The starting design was a helical minibinder of 94 residues, and its target was a DUF861 domain-containing protein from the Terrabacteria group. All structures and effects described here are computed predictions, and real binding may differ.

Target sequence: MERYPGIFVSKVSTEEWEPDPEVGGEMHVLCAGLEVEAGLSRFPPGGDQPIRWTLPARETLLVLEGHARIEIAGGPTLGLGAGDMASLPKGAETTWHLTTPFKEFWVLAERQADI

Starting binder sequence: MSNLEKFYESLRRKAEKALKSGTEKDERIFLVGVRRFLRWLDRERDKMSPEEYRRALEAVLELLEEVYNRTDNPEVREVIRRLMEKARELLARQ

Here is the predicted structure of the unmutated complex.
Amino acid sequence: MERYPGIFVSKVSTEEWEPDPEVGGEMHVLCAGLEVEAGLSRFPPGGDQPIRWTLPARETLLVLEGHARIEIAGGPTLGLGAGDMASLPKGAETTWHLTTPFKEFWVLAERQADI
Amino acid sequence: MSNLEKFYESLRRKAEKALKSGTEKDERIFLVGVRRFLRWLDRERDKMSPEEYRRALEAVLELLEEVYNRTDNPEVREVIRRLMEKARELLARQ
């Protein structure tokens, strides 16, 4: 039987969620490799806020549900609702204030040496 | 149960699932979990005893070795190698 490694398929409607110990909420991993991670994150009502997140890599995201107000140290404050996209640089010190339920698709892209 | 114990137990279950299924999906879920746990440990090191910190890193290294020895996926093997290197670097800084 022929194998197709490295191809991952999922849905925004997935029911497969794992706790995210780093920032809270839950995540659904689509892929993880040497240079890229991608997946979904969700935050139900009642979680701890604000969320402090220093970016370990460039994060590109799409908000699927809810709203995030993102304060960036030394930079702008962003307001992102469903359908909005942003790309945030590695090392950015961010503080997130969520309107829950909140859900996003994200990609963390990093150089191989940064793993 | 402490946050450290809860997070490690979740990670241990991910390792067990990856070992049992052998699927690339379960292996990558485990890898993301380890990457997050190592960042969390480094961030929270001053809130735990040096002994707790060391033991957590050693426990993660054991899980990584188990999956490393079982996977036949070279990309997963390479990610594990780098995560083990990161964990050992964190241990050496004590």
């Amino acid at each position: 039987m022929e194998r197709y490694p490295g191809i991952f398929v999922s849905k925004v409607s997935t029911e497969e969620w794992e706790p995210d110990p780093e920032v809270g909420g839950e995540m659904h991993v689509l892929c993880a490799g040497l240079e890229v991670e991608a997946g979904l994150s969700r935050f139900p009502p009642g979680g701890d806020q604000p969320i402090r997140w220093t970016l370990p890599a460039r994060e590109t995201l799409l908000v699927l549900e809810g709203h995030a107000r993102i304060e960036i140290a030394g930079g702008p404050t962003l307001g992102l609702g469903a359908g909005d996209m942003a790309s945030l640089p590695k090392g950015a010190e961010t503080t997130w204030h969520l309107t829950t339920p909140f859900k996003e698709f994200w990609v963390l892209a990093e150089r191989q040496a940064d793993i | 149960m402490s946050n450290l114990e809860k997070f490690y137990e979740s990670l241990r279950r991910k390792a067990e699932k990856a070992l049992k299924s052998g699927t690339e999906k379960d292996e990558r879920i485990f890898l993301v979990g380890v990457r997050r746990f190592l960042r969390w440990l480094d961030r929270e090191r001053d809130k735990m005893s040096p002994e707790e910190y060391r033991r957590a890193l050693e426990a993660v290294l054991e899980l990584l070795e188990e999956v490393y020895n079982r996977t036949d996926n070279p990309e997963v093997r390479e990610v594990i190698r780098r995560l083990m290197e990161k964990a050992r670097e964190l241990l050496a800084r004590q």

The binder lay against the target mainly through helix 2. Its Val32 rested on target Met27, Val29 and Glu37, while its Lys25, Arg28, Arg35, Arg36, Arg39 and Arg43 reached acidic side chains or backbone groups of the target. From helix 1, Phe7 and Lys14 met target Pro21 and Glu18, and from helix 4, Glu78 and Val79 met the target loop holding Gly33 and Leu34. This design was the initial reference. Each variant was made from the current reference and compared with it, and all substitutions were in the binder.

Lys25Tyr, in helix 2, was predicted to be deleterious. The lysine had formed a salt bridge with target Glu16, whereas the tyrosine only grazed target Glu16, His28 and Val29. A charge pair had apparently been given up for a ring that found little to rest on.

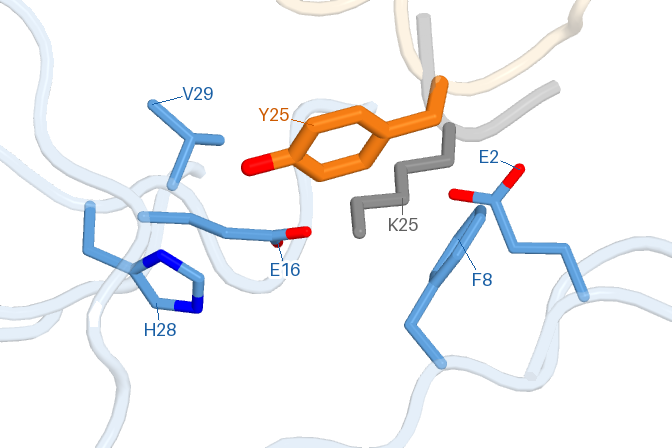
Lys25Tyr near target Glu16, His28 and Val29, with the old side chain in gray, the new one in orange and target residues in blue. These views use one predicted model apiece and draw its polar contacts as dashes; a bond that most other predictions lack is treated as absent in the text.

With Val32Ile, in the middle of helix 2, the modelled interface deteriorated. Isoleucine kept the contacts with target Val29 and Glu37 but exchanged target Met27 for Ala32. That a single added carbon mattered suggested a close fit against these strands.

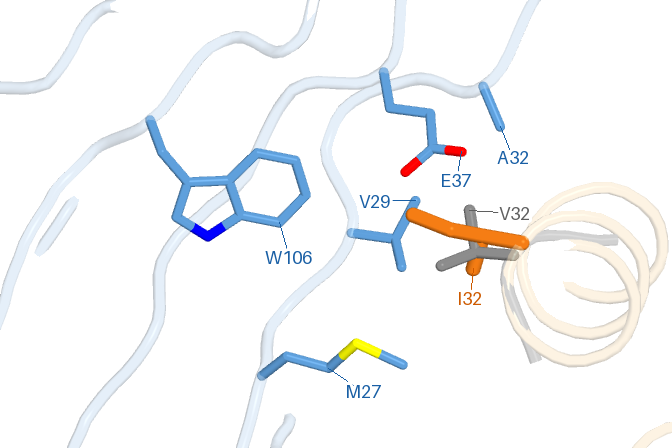
Val32Ile with target Met27, Val29, Ala32 and Glu37.

Arg35Gln, a turn further along, was predicted to be harmful. Arginine had made a salt bridge with target Glu37 and a hydrogen bond to the backbone of target Gly33. Glutamine hydrogen-bonded to Glu37 and leaned on target Leu34, and binder Val32 shifted from target Met27 to Ala32. The shorter, neutral amide probably could not link the acid and the loop backbone as arginine had.

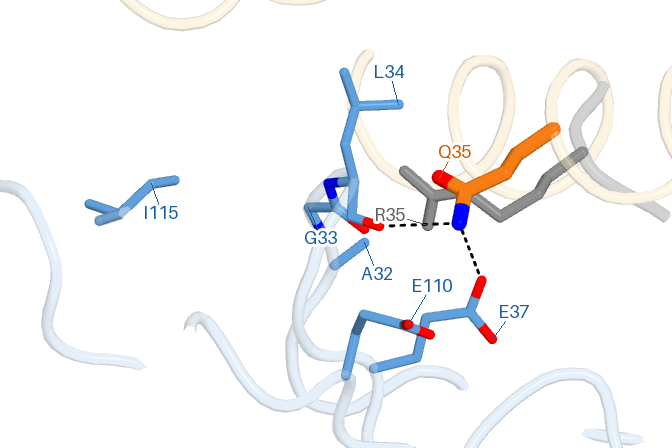
Arg35Gln beside target Gly33, Leu34 and Glu37.

Arg28Glu in helix 2 and Glu75Asn in helix 4 were together predicted to be deleterious. Arg28 had lain against target Phe8 and hydrogen-bonded to the backbone of target Ala32. Glutamate kept Phe8 and touched target Cys31, but a carboxylate cannot donate that hydrogen bond. Position 75 had no lasting target contact before or after, making position 28 the likelier cause, though the two were not separated.

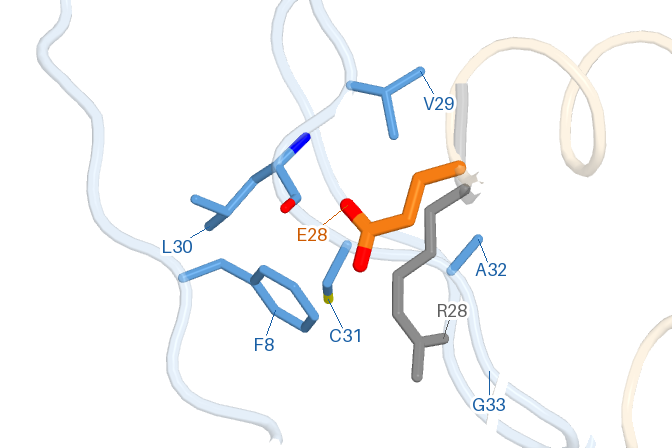
Arg28Glu with target Phe8, Cys31 and Ala32.

The variant combining Phe7Tyr in helix 1 with Glu24Asp in helix 2 was predicted to be neutral, and the reference was kept. Tyrosine covered target Pro21 as phenylalanine had. Asp24 left target Phe8 and settled against target Glu2, a like charge. Either both effects were small or they offset each other.

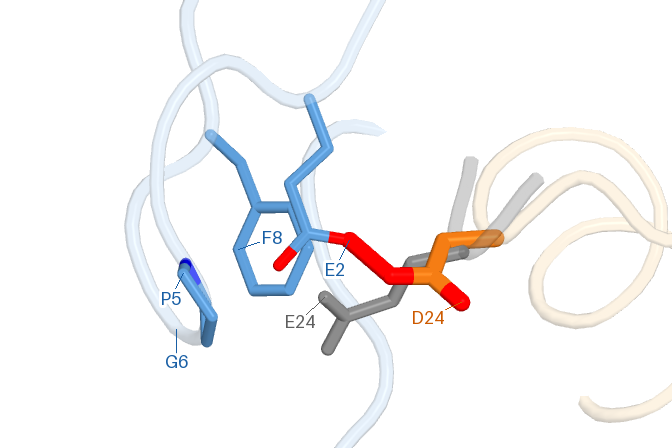
Glu24Asp near target Glu2 and Phe8.

Val79Met, in helix 4, improved the modelled interface, and this variant became the reference. Valine had touched target Gly33 and Leu34. Methionine kept both and extended to target Ala32, while binder Glu75 came to rest on Leu34. The longer, flexible side chain seemed to follow this loop more closely than the short, branched one.

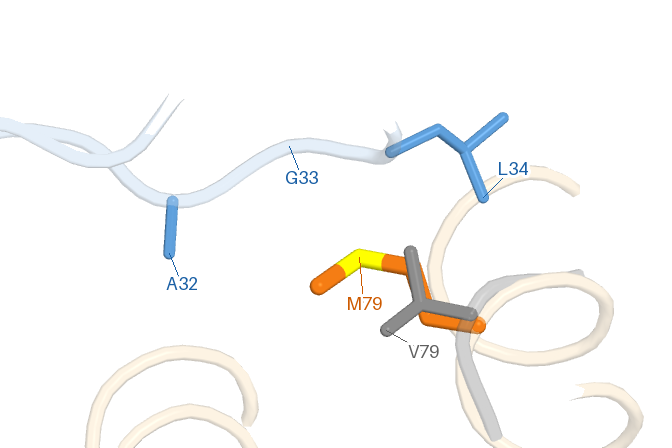
Val79Met against target Ala32, Gly33 and Leu34.

Trp40Asn, in helix 2, was predicted to be harmful. Tryptophan had only skimmed target Pro21 and Glu22, whereas asparagine sat against both and hydrogen-bonded to the Pro21 backbone. Binder Arg35 lost its packing against target Glu37, but the contacts were mostly gains and did not explain the result. The large ring may have supported the binder's own fold.

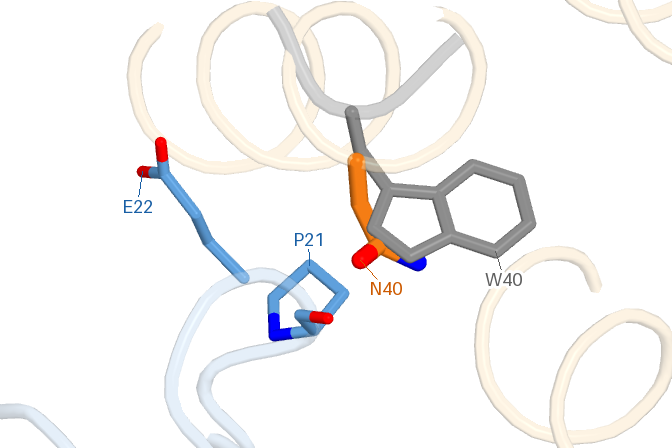
Trp40Asn beside target Pro21 and Glu22.

The modelled interface deteriorated with Arg43Pro, late in helix 2. The hydrogen bond from arginine to the backbone of target Glu22 disappeared, and proline made no persistent contact in its place. New contacts from binder Arg36, Trp40 and Glu75 did not compensate. Lacking a backbone amide hydrogen, proline may also have disturbed the helix.

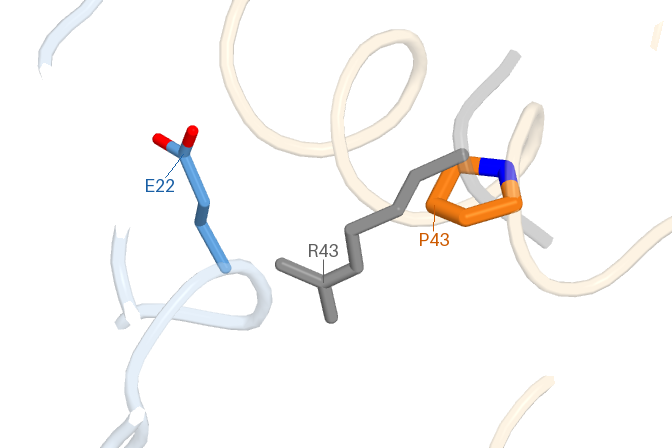
Arg43Pro with target Glu22.

Glu24Asp, now made alone on the reference carrying Met79, was predicted to be beneficial and was carried forward. Glutamate had rested on target Phe8, while the shorter aspartate only brushed target Arg3 and Phe8, and binder Arg35 lost its packing against target Glu37. These contacts did not account for the gain. The earlier neutral result could have reflected either the accompanying Phe7Tyr or the different background.

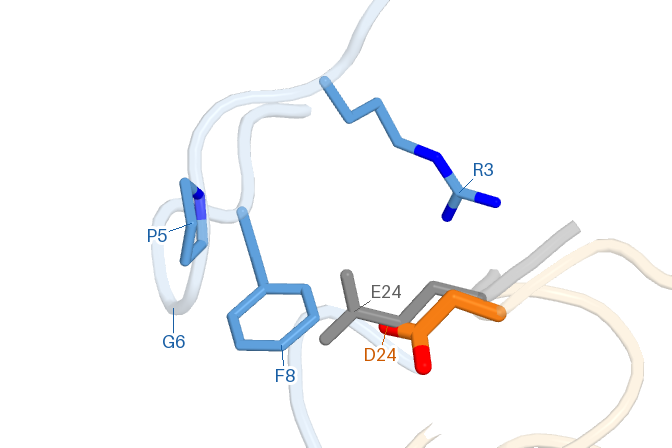
Glu24Asp near target Arg3 and Phe8.

Arg28Ser with Arg39Met, both in helix 2, was predicted to be strongly deleterious. In the reference, Arg28 had engaged target Phe8 and the Ala32 backbone, and Arg39 had paired with target Glu22 while lying against target Pro56. The variant could not be placed reliably on the target, so its contacts were unknown. Removing well-separated anchors together plausibly loosened the whole helix, but neither substitution could be blamed alone.

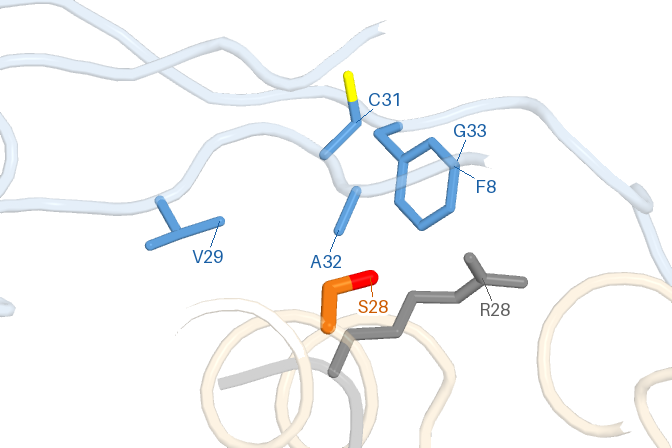
Arg28Ser with target Phe8, Cys31 and Ala32.

Ile29Thr, in helix 2, was predicted to be harmless but offered no advantage and was not kept. Isoleucine had contacted target Val29 in the reference, and threonine retained this while also reaching target Glu18. The position appeared to tolerate a smaller, more polar side chain of similar branching.

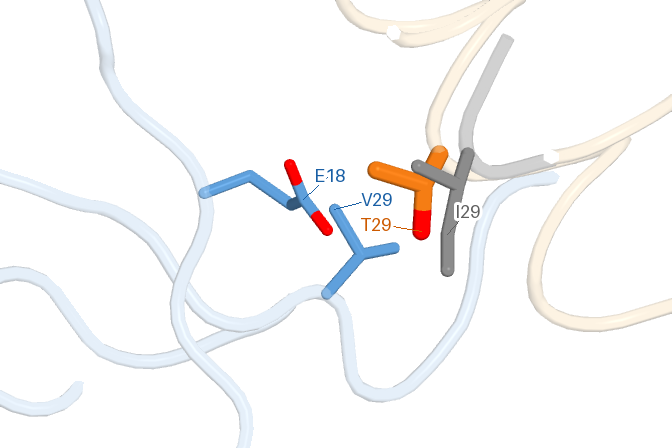
Ile29Thr beside target Glu18 and Val29.

When Asp24Val was introduced, the modelled interface deteriorated. The light contact of aspartate with target Arg3 and Phe8 gave way to valine lying against target Glu2. A nonpolar, branched residue probably suited this charged edge poorly, and aspartate may also have been more favorable near the start of helix 2.

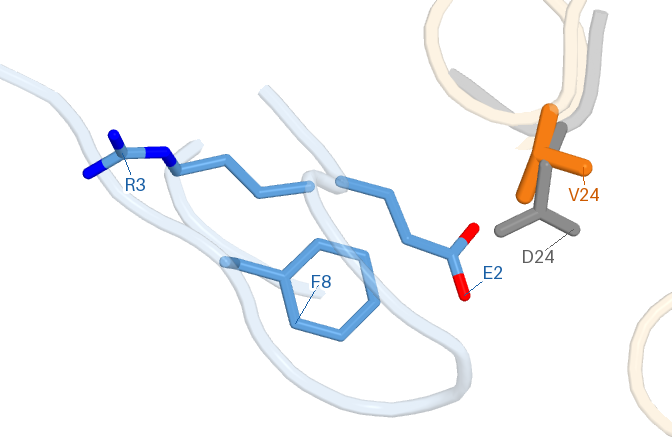
Asp24Val with target Glu2, Arg3 and Phe8.

The helix 4 pair Glu78His and Met79Leu was predicted to be very harmful. Histidine stayed on target Leu34, as glutamate had. Leucine kept target Gly33 and Leu34 but fell short of Ala32, and binder Glu75 came away from Leu34. This undid the contacts gained with Val79Met, although such modest changes hardly explained so large a decline, and the histidine may have shared in it.

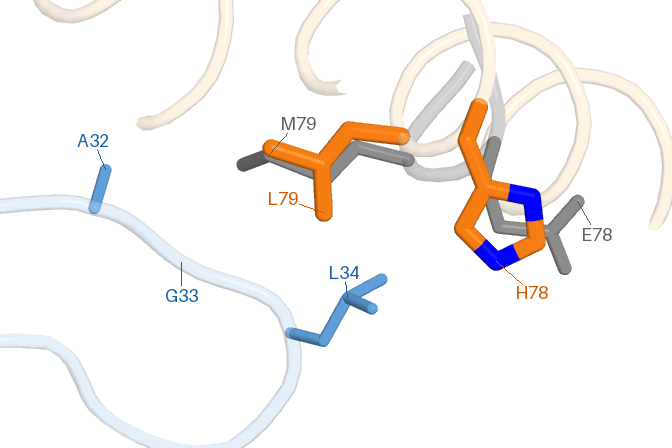
Met79Leu and Glu78His against target Ala32, Gly33 and Leu34.

Val32Tyr made the modelled interface deteriorate sharply. Valine had fitted against target Met27, Val29 and Glu37, and with tyrosine no trustworthy arrangement of the complex emerged. Taken with Val32Ile, this suggested a size limit at the center of the interface, where a bulky ring could hold helix 2 off the target.

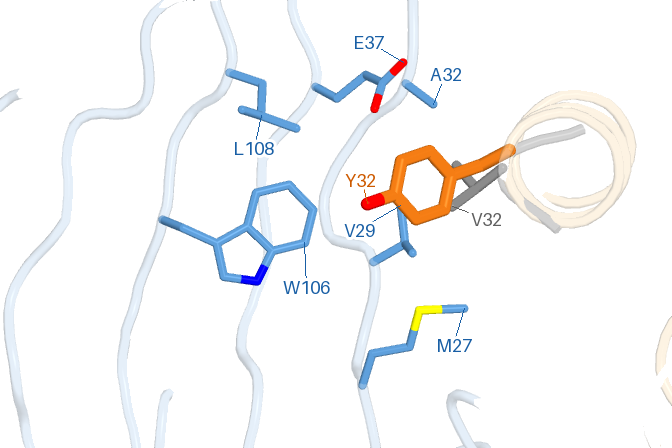
Val32Tyr with target Met27, Val29, Glu37 and Trp106.

Ile29Met in helix 2 and Lys86Thr in helix 4 were jointly predicted to be helpful, and both entered the reference. Methionine lay on target Val29 as isoleucine had, and neither residue at position 86 held a target contact. Elsewhere, binder Lys14 gained a salt bridge with target Glu18 and binder Glu75 a hydrogen bond to the backbone of target Leu34, while binder Met79 lost target Ala32. The benefit may have come from a small resettling that favored these polar contacts, but it could not be assigned to either substitution.

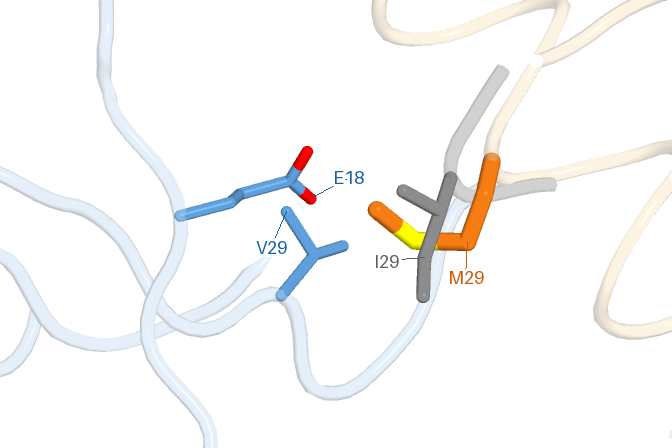
Ile29Met beside target Glu18 and Val29.

In helix 1, Phe7Asn was predicted to be deleterious. Phenylalanine had covered target Pro21, which asparagine scarcely reached, and a new contact between binder Arg36 and that proline did not make up the difference. Aromatic rings pack well against proline, which would also explain why tyrosine had kept this contact.

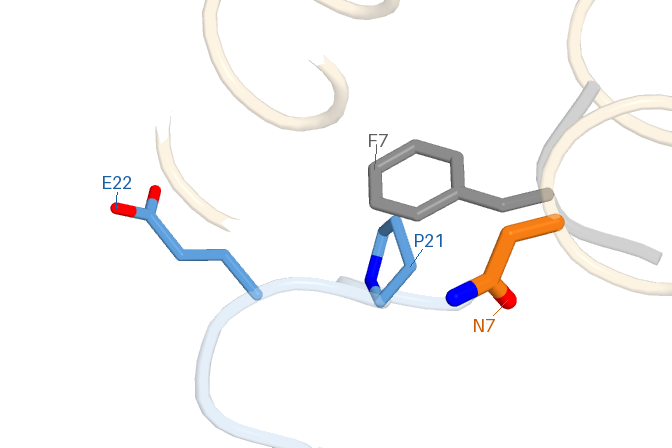
Phe7Asn near target Pro21 and Glu22.

With Lys25Pro, the modelled interface deteriorated. The salt bridge to target Glu16 was lost, leaving only a glancing contact with target Glu2. Proline may have strained helix 2, but the loss it shared with Lys25Tyr pointed to the value of the charge pair.

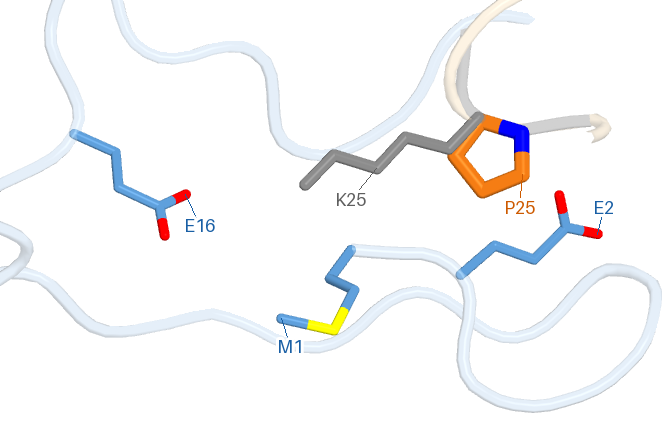
Lys25Pro with target Glu2 and Glu16.

Gly33Ile combined with Arg35Lys, both in helix 2, was predicted to be harmful. Binder Gly33 had made no stable contact, and isoleucine there reached target Pro21 and Met27. Lysine preserved the salt bridge with target Glu37 but lost the hydrogen bond to the backbone of target Gly33, and binder Arg28 came off target Phe8. The missing hydrogen bond, also lost with Arg35Gln, or the added bulk at position 33 could have been responsible.

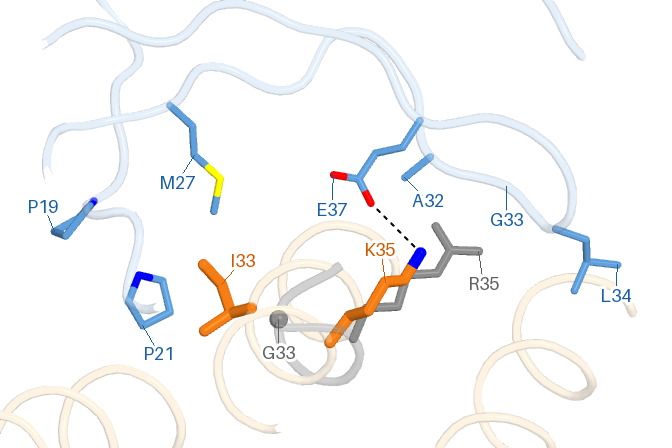
Arg35Lys and Gly33Ile with target Pro21, Met27, Gly33 and Glu37.

Pairing Gly33Ile with Arg45Lys, in a binder loop, was also predicted to be deleterious. Here the isoleucine only grazed target Met27, and position 45 had no regular target contact with either side chain. As the substitution common to both variants, Gly33Ile was the likelier cause, perhaps through crowding, although it was never tested alone.

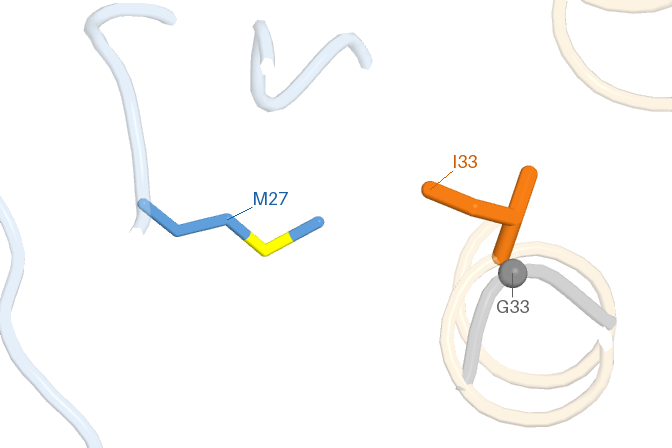
Gly33Ile near target Met27.

The best design overall was the reference carrying Glu24Asp, Ile29Met, Val79Met and Lys86Thr. Its modelled interface was much improved over the start and was predicted with confidence.

Final binder sequence: MSNLEKFYESLRRKAEKALKSGTDKDERMFLVGVRRFLRWLDRERDKMSPEEYRRALEAVLELLEEVYNRTDNPEVREMIRRLMETARELLARQ

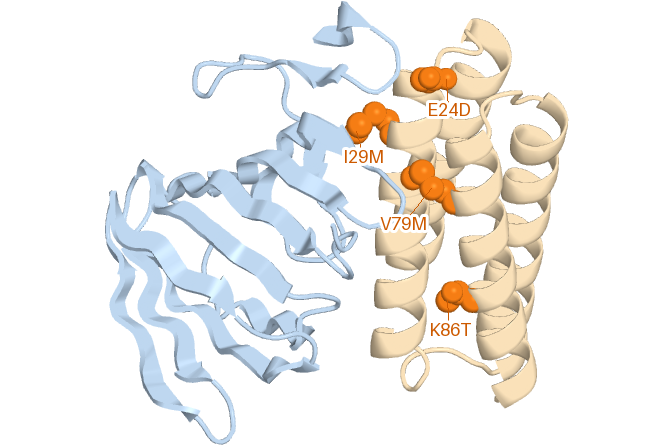
The whole final complex, with the target in pale blue, the binder in pale orange and the side chains that differ from the start as orange spheres.

For this target, the predictions favored a helix with a compact nonpolar center surrounded by long, positively charged side chains. The center was binder Val32, seated on target Met27, Val29 and Glu37. Around it, binder Lys25 paired with target Glu16, Arg35 with target Glu37, Arg36 with target Asp20 and Glu37, and Arg39 with target Glu22, while Lys14 from helix 1 paired with target Glu18. Binder Arg28, Arg35 and Arg43 also bonded to the target backbone, so reach and hydrogen bonding probably mattered alongside charge.

On the binder's flanks, the predictions favored an aromatic ring at position 7 over target Pro21, methionine at 79 against target Gly33 and Leu34, and aspartate at 24. Position 29 was more permissive, with methionine favored in the company of Thr86. They disfavored enlarging binder Val32 and probably Gly33, replacing the basic residues that anchor helix 2, putting proline into that helix, and exchanging Trp40 for asparagine, even though that exchange added contacts with the target.